The target is a type II toxin-antitoxin system PemK/MazF family toxin from Actinomycetota.

Target sequence: MIAGLGHGQVWWADMDKVRPVVVLTRSGIAERLSRVVIAPVTGVVRDIPTEIPIGTEAGVADGSVVNVDNVQLVPVDRLLGRAGTIPEERWTEVCAAVAHMMGCSRAVPTLAEGSSPMR

Starting minibinder sequence: SELEQMFLDYLKLQAMVLAHPAQKLADKVEASGLGKEEKRRLKKKIFSGAIRSLQDSLEEFKRLIPGMDEEIVRKMEGYISKVKALRDAI

Folding the sequences together gives this model.
């Protein structure tokens, strides 16, 4: 458990190698959990819709991207140290990329899960 | 409760997050040079791992919220069942 852990935070994480990740798990519950959903950050850019450019404003090298196509559920003990935070005004870009990855169409996602009647 | 709804929303997210890379890996298995039955076995194994991970999360959430509303638990089980259906279609 990591006190104060929440979405938008960028952490150095023990993945296939040590790399930055963006926490997607909602603030308010993330700090209680043994595992959190993250998106890795990489300098290898493929210019696809699920990549969000970030840099020093978020605590990582300029030219980096958040790779939403590779979101993962990981144990919190993989989070080694805080690197930064996605600026609040850009968080909707991350949400839109997650919605796109999941096929929620191009509408701006609200993260309202629908209890929509999906059979 | 509000907290129970947040865990339900999170379990739904986990189901989507685990199913997406499981499908990508299953597609790589399908594209491999392995025999037909080995491909089927590996694809089912991949989804079974995702299902087990979701079941572990449900058990954690039930421990974090003792006495969680049964309707909320049933909805969580519903999302896990959707991933089971993906495996069973293989």

All structures and effects on binding are computed rather than measured, and reflect how a prediction judges each interface.

Round 1 changes binder glutamine 23, which has no stable target contact, to asparagine. The substitution is predicted to boost binding, and this design becomes the current lead. Asn23 only grazes target Arg106 and Ala107, while binder Lys82 gains contact with target Leu111. These peripheral changes offer no clear explanation.

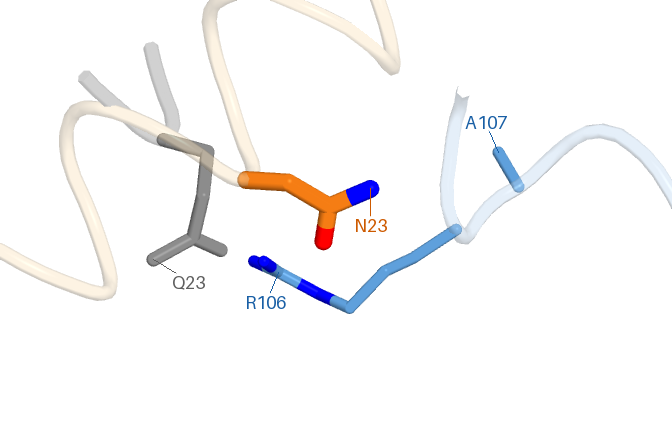
Glutamine 23 to asparagine, with the old side chain gray, the new one orange and target Arg106 and Ala107 blue. Only one of the repeated predictions is pictured each time, with dashes for its possible hydrogen bonds; the text goes by what most predictions agree on, which may be fewer bonds.

Round 2 changes binder glutamine 14, which rests against target Leu73, to tyrosine. The modelled interaction gets weaker, so the lead stands. The ring reaches target Val37 as well as Leu73, but the binder shifts. Its Asp56 gains a salt bridge to target Arg35, while its Tyr10 loses hydrogen bonds to target Thr25, Arg35 and Val37. The added bulk probably disturbs the fit.

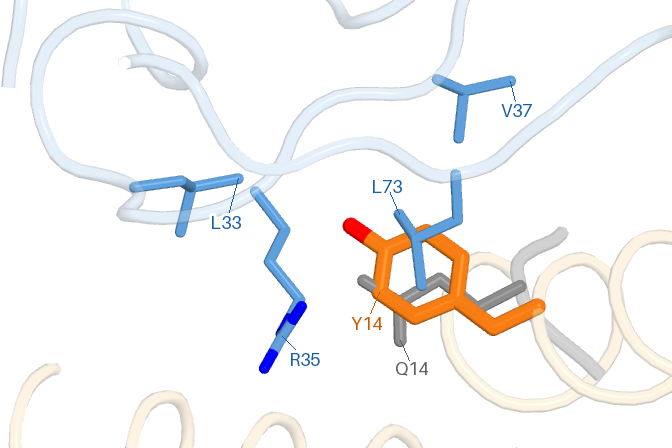
Glutamine 14 to tyrosine, with target Val37 and Leu73.

Round 3 combines serine 53 to glutamine with leucine 64 to glutamate. Binder Ser53 hydrogen-bonds to target Arg35, and Leu64 lies against target Arg32. Predicted binding is about the same, and neither substitution is kept. Gln53 retains only the backbone hydrogen bond, whereas Glu64 adds a salt bridge to Arg32, so a loss and a gain may cancel.

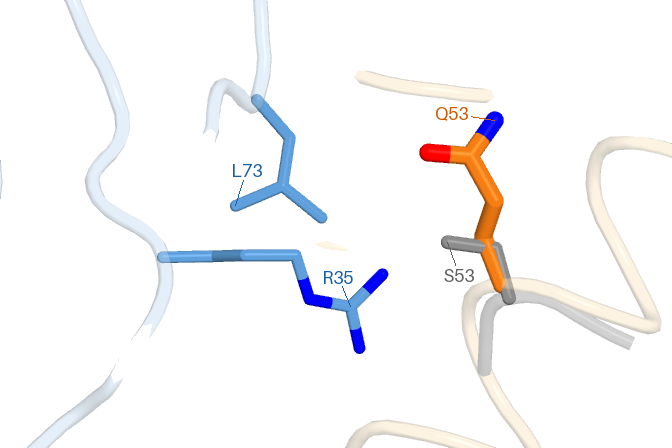
Serine 53 to glutamine, with target Arg35 and Leu73.

In round 4, binder aspartate 9, which has no consistent target partner, changes to arginine. This is a far poorer predicted binder and is discarded. Arg9 places its positive charge near target Arg26, making repulsion the likely cause.

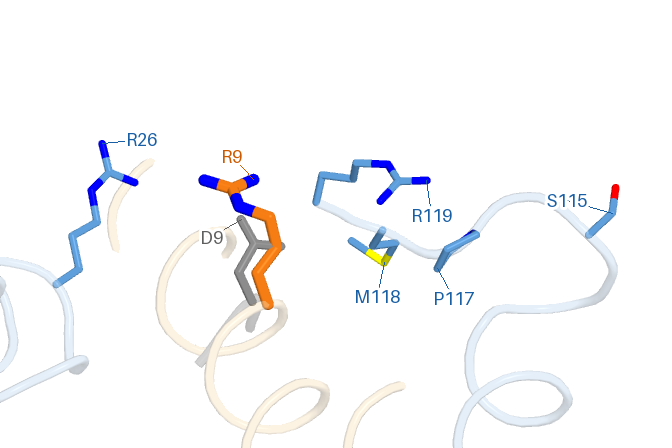
Aspartate 9 to arginine, with target Arg26 and Arg119.

Round 5 changes tyrosine 79 to phenylalanine in the binder's third helix, where the tyrosine touches target Leu111. The modelled interaction holds steady, and the lead is retained. Phe79 brushes target Val108 and Thr110. Binder Phe47 and Leu86 pick up target Ala107 and Pro109 as Lys82 leaves Leu111, suggesting that contacts near the target's C-terminus are interchangeable.

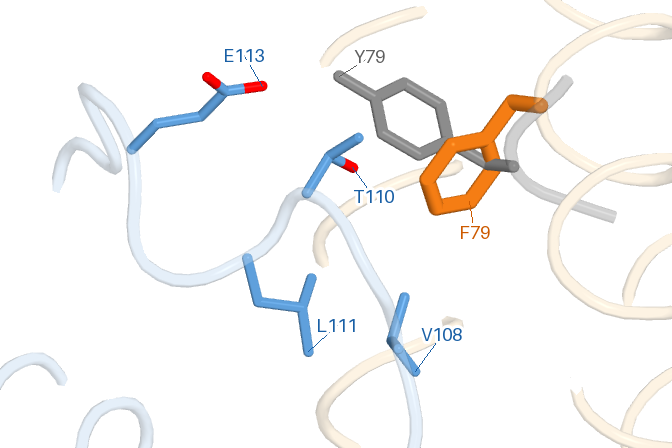
Tyrosine 79 to phenylalanine, with target Val108, Thr110 and Leu111.

Round 6 changes proline 21 to arginine in the binder's first helix, where the proline makes no lasting target contact. The modelled interaction gets much stronger, and the variant becomes the current lead. Arg21 lies against target Gln72, and binder Lys24 gains a hydrogen bond to the backbone of target Asp69, although binder Val17 leaves target Val37. Removing a helix-distorting proline and extending a polar side chain toward the target may both help.

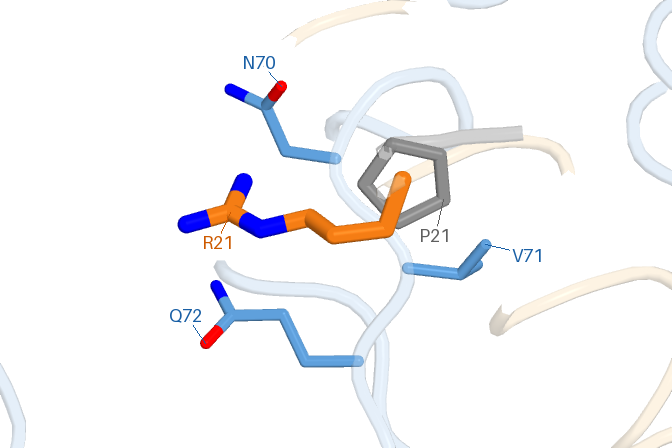
Proline 21 to arginine, with target Asn70, Val71 and Gln72.

Round 7 changes binder histidine 20 to phenylalanine. The histidine hydrogen-bonds to target Asp69 and touches Met101. Predicted binding hardly moves, and the lead keeps histidine. Phe20 contacts target Asp69, Met101 and Met102 without hydrogen bonding, and binder Lys24 loses its Asp69 salt bridge and its bond to target Asn70. Nonpolar packing and new contacts, including a hydrogen bond from binder Arg21 to Asn70, may compensate.

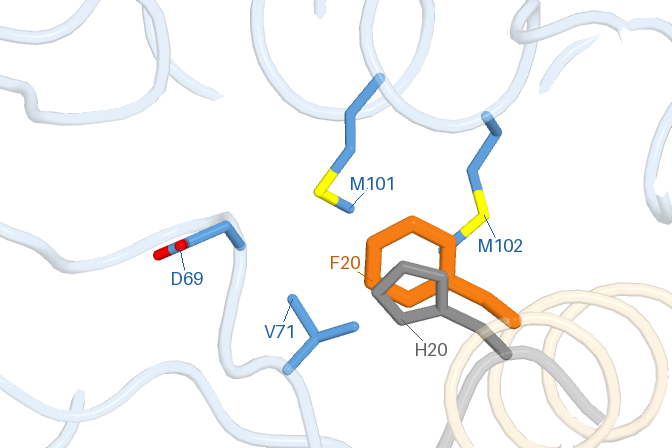
Histidine 20 to phenylalanine, with target Asp69, Met101 and Met102.

Round 8 pairs serine 53 to aspartate with methionine 76 to tyrosine. Binder Ser53 hydrogen-bonds to target Arg35, while Met76 has no regular partner on the target. Together they are predicted to diminish binding greatly and are dropped. Asp53 forms a salt bridge with Arg35, and Tyr76 remains unengaged. Binder Lys24, however, loses its bond to the target Asp69 backbone and approaches the like-charged target Arg46. These indirect changes may outweigh the bridge, but neither substitution can be singled out.

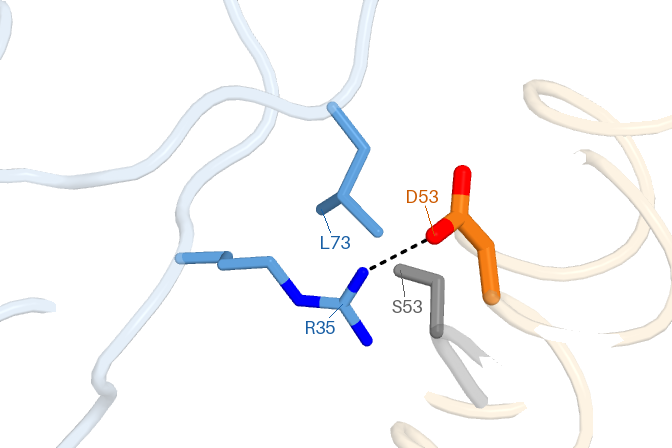
Serine 53 to aspartate, with target Arg35 and Leu73.

Round 9 changes lysine 24 to histidine and phenylalanine 61 to asparagine. Binder Lys24 forms a salt bridge with target Asp69 and hydrogen-bonds to Asp69 and Asn70, while Phe61 covers target Leu33. The result is a much poorer predicted binder, and the lead stays. His24 scarcely reaches Asp69, binder His20 loses a bond to that residue, and Asn61 leaves Leu33. Losing either the charge pairing or the hydrophobic cover could be responsible.

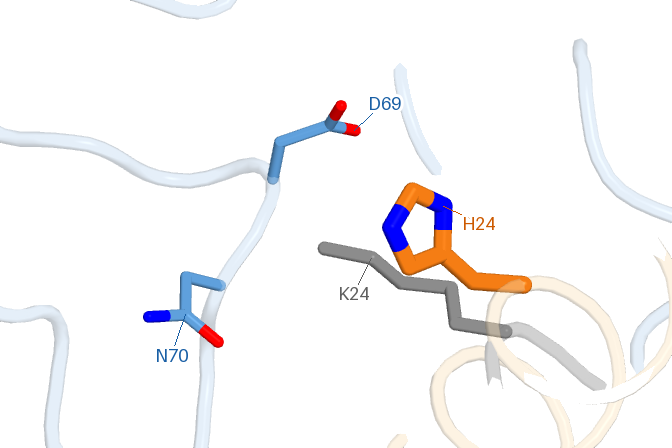
Lysine 24 to histidine, with target Asp69 and Asn70.

Round 10 changes glutamate 60 to serine in the binder's second helix. The glutamate hydrogen-bonds to the side chain and backbone of target Ser34. The modelled interaction gets far weaker, so Glu60 stays. The binder cannot be placed reliably, leaving its contacts unknown, but serine is probably too short to make the same bonds.

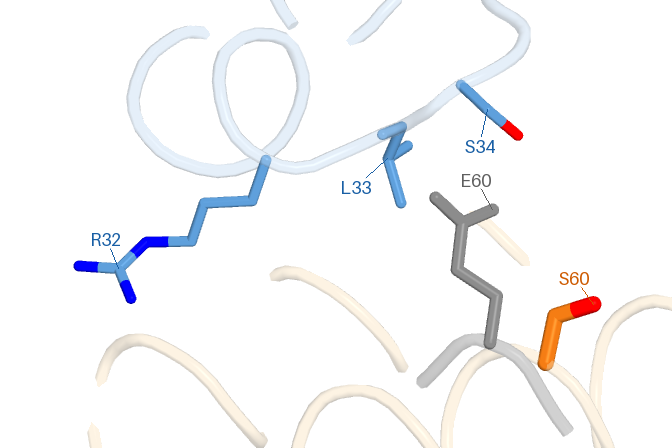
Glutamate 60 to serine, with target Arg32, Leu33 and Ser34.

Round 11 combines glutamine 14 to tryptophan with valine 17 to threonine. Binder Gln14 touches target Leu73, and Val17 meets Val71 and Gln72 just before it. The pair is predicted to diminish binding sharply and is rejected. No dependable arrangement of the complex emerges. Crowding by tryptophan or the polarity of threonine could contribute.

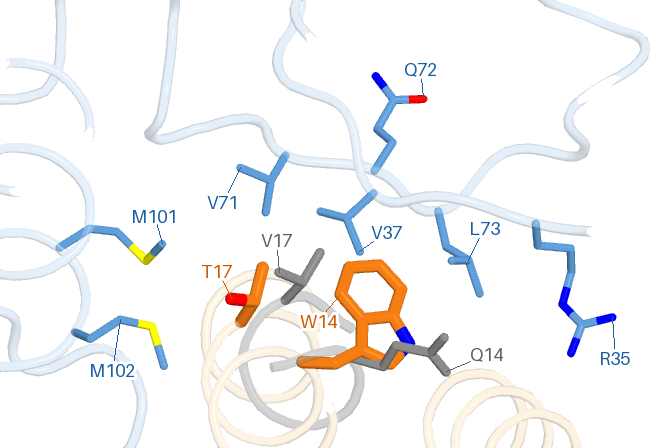
Glutamine 14 to tryptophan and valine 17 to threonine, with target Val71, Gln72 and Leu73.

In round 12, binder arginine 21, which lies against target Gln72, changes to glutamine. The variant is a comparable predicted binder, and the lead keeps arginine. Gln21 hydrogen-bonds to the backbone of target Asp69 and Val71. Positive charge thus seems unnecessary here, consistent with proline removal explaining much of the earlier gain.

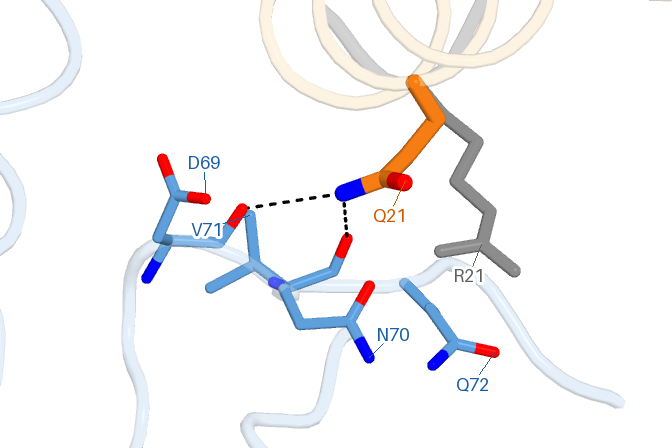
Arginine 21 to glutamine, with target Asp69, Val71 and Gln72.

Round 13 changes only binder valine 17, which sits against target Val71 and Gln72, to threonine. The modelled interaction weakens, and valine is retained. Thr17 keeps both neighbors, while the hydrogen bond to target Asn70 passes from binder Lys24 to Arg21. Because the side chains are similar in shape, burying a hydroxyl is the likely cost. The larger loss in round 11 suggests that Trp14 adds its own penalty.

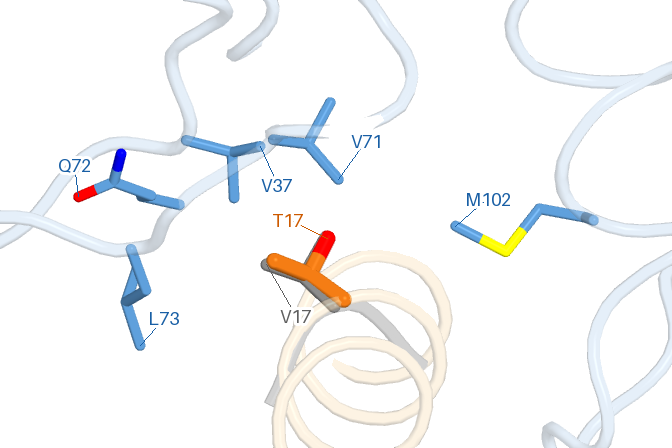
Valine 17 to threonine, with target Val71 and Gln72.

Round 14 changes binder leucine 13 to methionine and asparagine 23 to histidine. The original residues touch target Val37 and Arg106, respectively. Predicted binding is essentially unchanged, and neither is adopted. Met13 keeps Val37 and also reaches target Leu24 and Pro117, while His23 stays against Arg106. Both positions appear tolerant, with no evident benefit from the extra contacts.

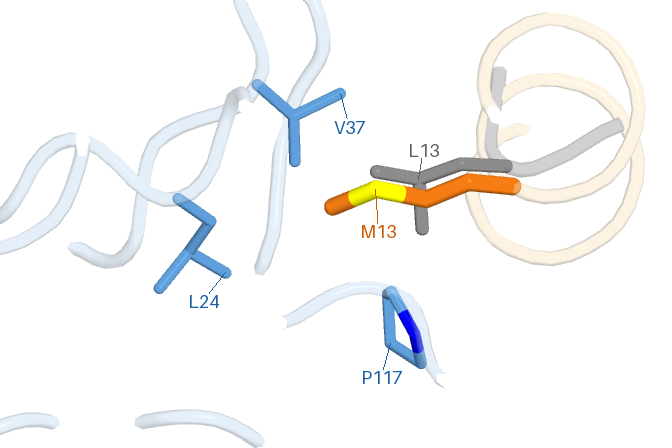
Leucine 13 to methionine, with target Leu24, Val37 and Pro117.

Round 15 pairs glutamine 14 to glycine with aspartate 27 to serine. Binder Gln14 contacts target Leu73, and Asp27 forms a salt bridge with target Arg106. A far poorer predicted binder results, and the lead is unchanged. Its placement is too uncertain to assign contacts. Glycine removes packing and may loosen the helix, while serine cannot form the bridge, so either could matter.

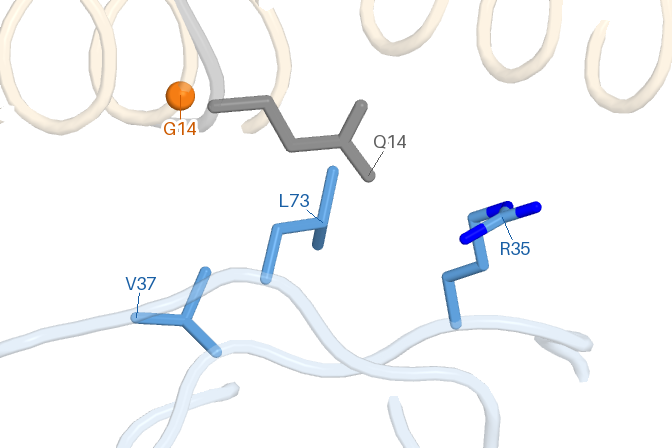
Glutamine 14 to glycine, with target Val37 and Leu73.

Round 16 changes methionine 6 to valine and tyrosine 10 to glutamate. Binder Met6 touches target Gly28 and Ile29. Binder Tyr10 lies against target Thr25, Ile29, Leu33 and Val37, hydrogen-bonding to Thr25 and the backbone of Arg35 and Val37. The pair is predicted to boost binding and enters the current lead. Val6 contacts target Arg26 and Ile29. Glu10 keeps the Thr25 bond and most of the packing, but gives up Arg35 and Val37. Its negative charge may suit this arginine-rich surface, although no salt bridge appears and neither substitution is tested alone.

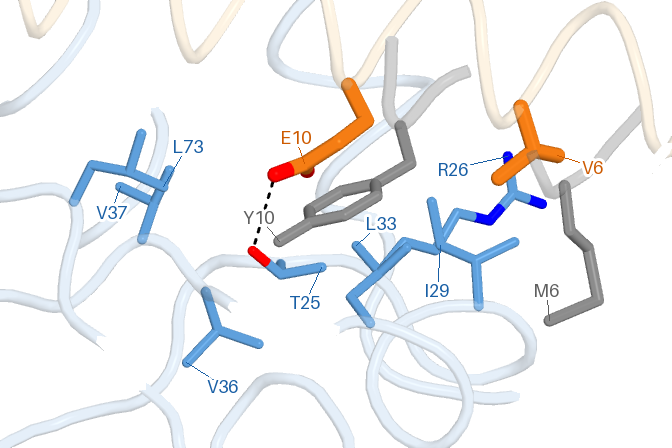
Methionine 6 to valine and tyrosine 10 to glutamate, with target Thr25, Arg26, Ile29 and Leu33.

The best design overall carries methionine 6 to valine, tyrosine 10 to glutamate, proline 21 to arginine and glutamine 23 to asparagine. It is a far better predicted binder than the starting design, with a confidently modelled interface.

Final sequence: SELEQVFLDELKLQAMVLAHRANKLADKVEASGLGKEEKRRLKKKIFSGAIRSLQDSLEEFKRLIPGMDEEIVRKMEGYISKVKALRDAI

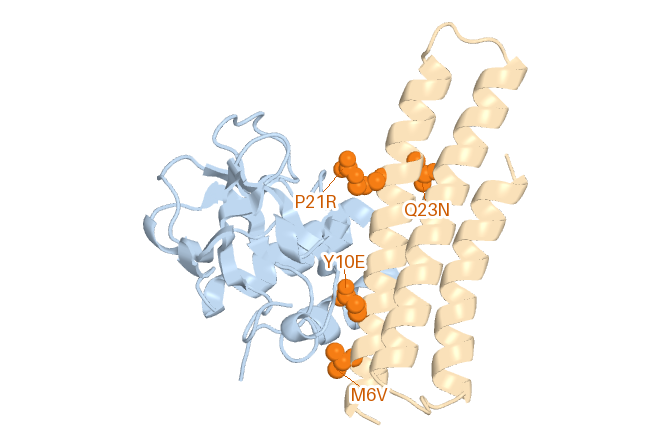
The final complex, with the target pale blue, the binder pale orange and side chains that differ from the start as orange spheres.

The predictions favor a binder whose first helix carries most of the interface. Nonpolar Val6 and Phe7 meet target Ile29, residue 10 hydrogen-bonds to target Thr25, and Leu13 and Met16 cover target Val37 and Met102. Along target Val71 to Leu73, the preferred binder residues are a medium-sized Gln14, a nonpolar Val17, and arginine or glutamine at 21. Binder His20 and Lys24 supply polar partners for target Asp69, although phenylalanine is tolerated at 20. On the second helix, the favored arrangement has Glu60 reaching target Ser34, Ser53 and Ser57 bonding to target Arg35, and Phe61 covering target Leu33.

In the binder, the predictions disfavor arginine at 9, large aromatics at 14, a hydroxyl at 17, proline at 21 and shortening Glu60 to serine. Gly14, His24, Ser27, Asp53, Asn61 and Tyr76 also warrant caution, though each diminishes predicted binding in a pair and is never tested alone.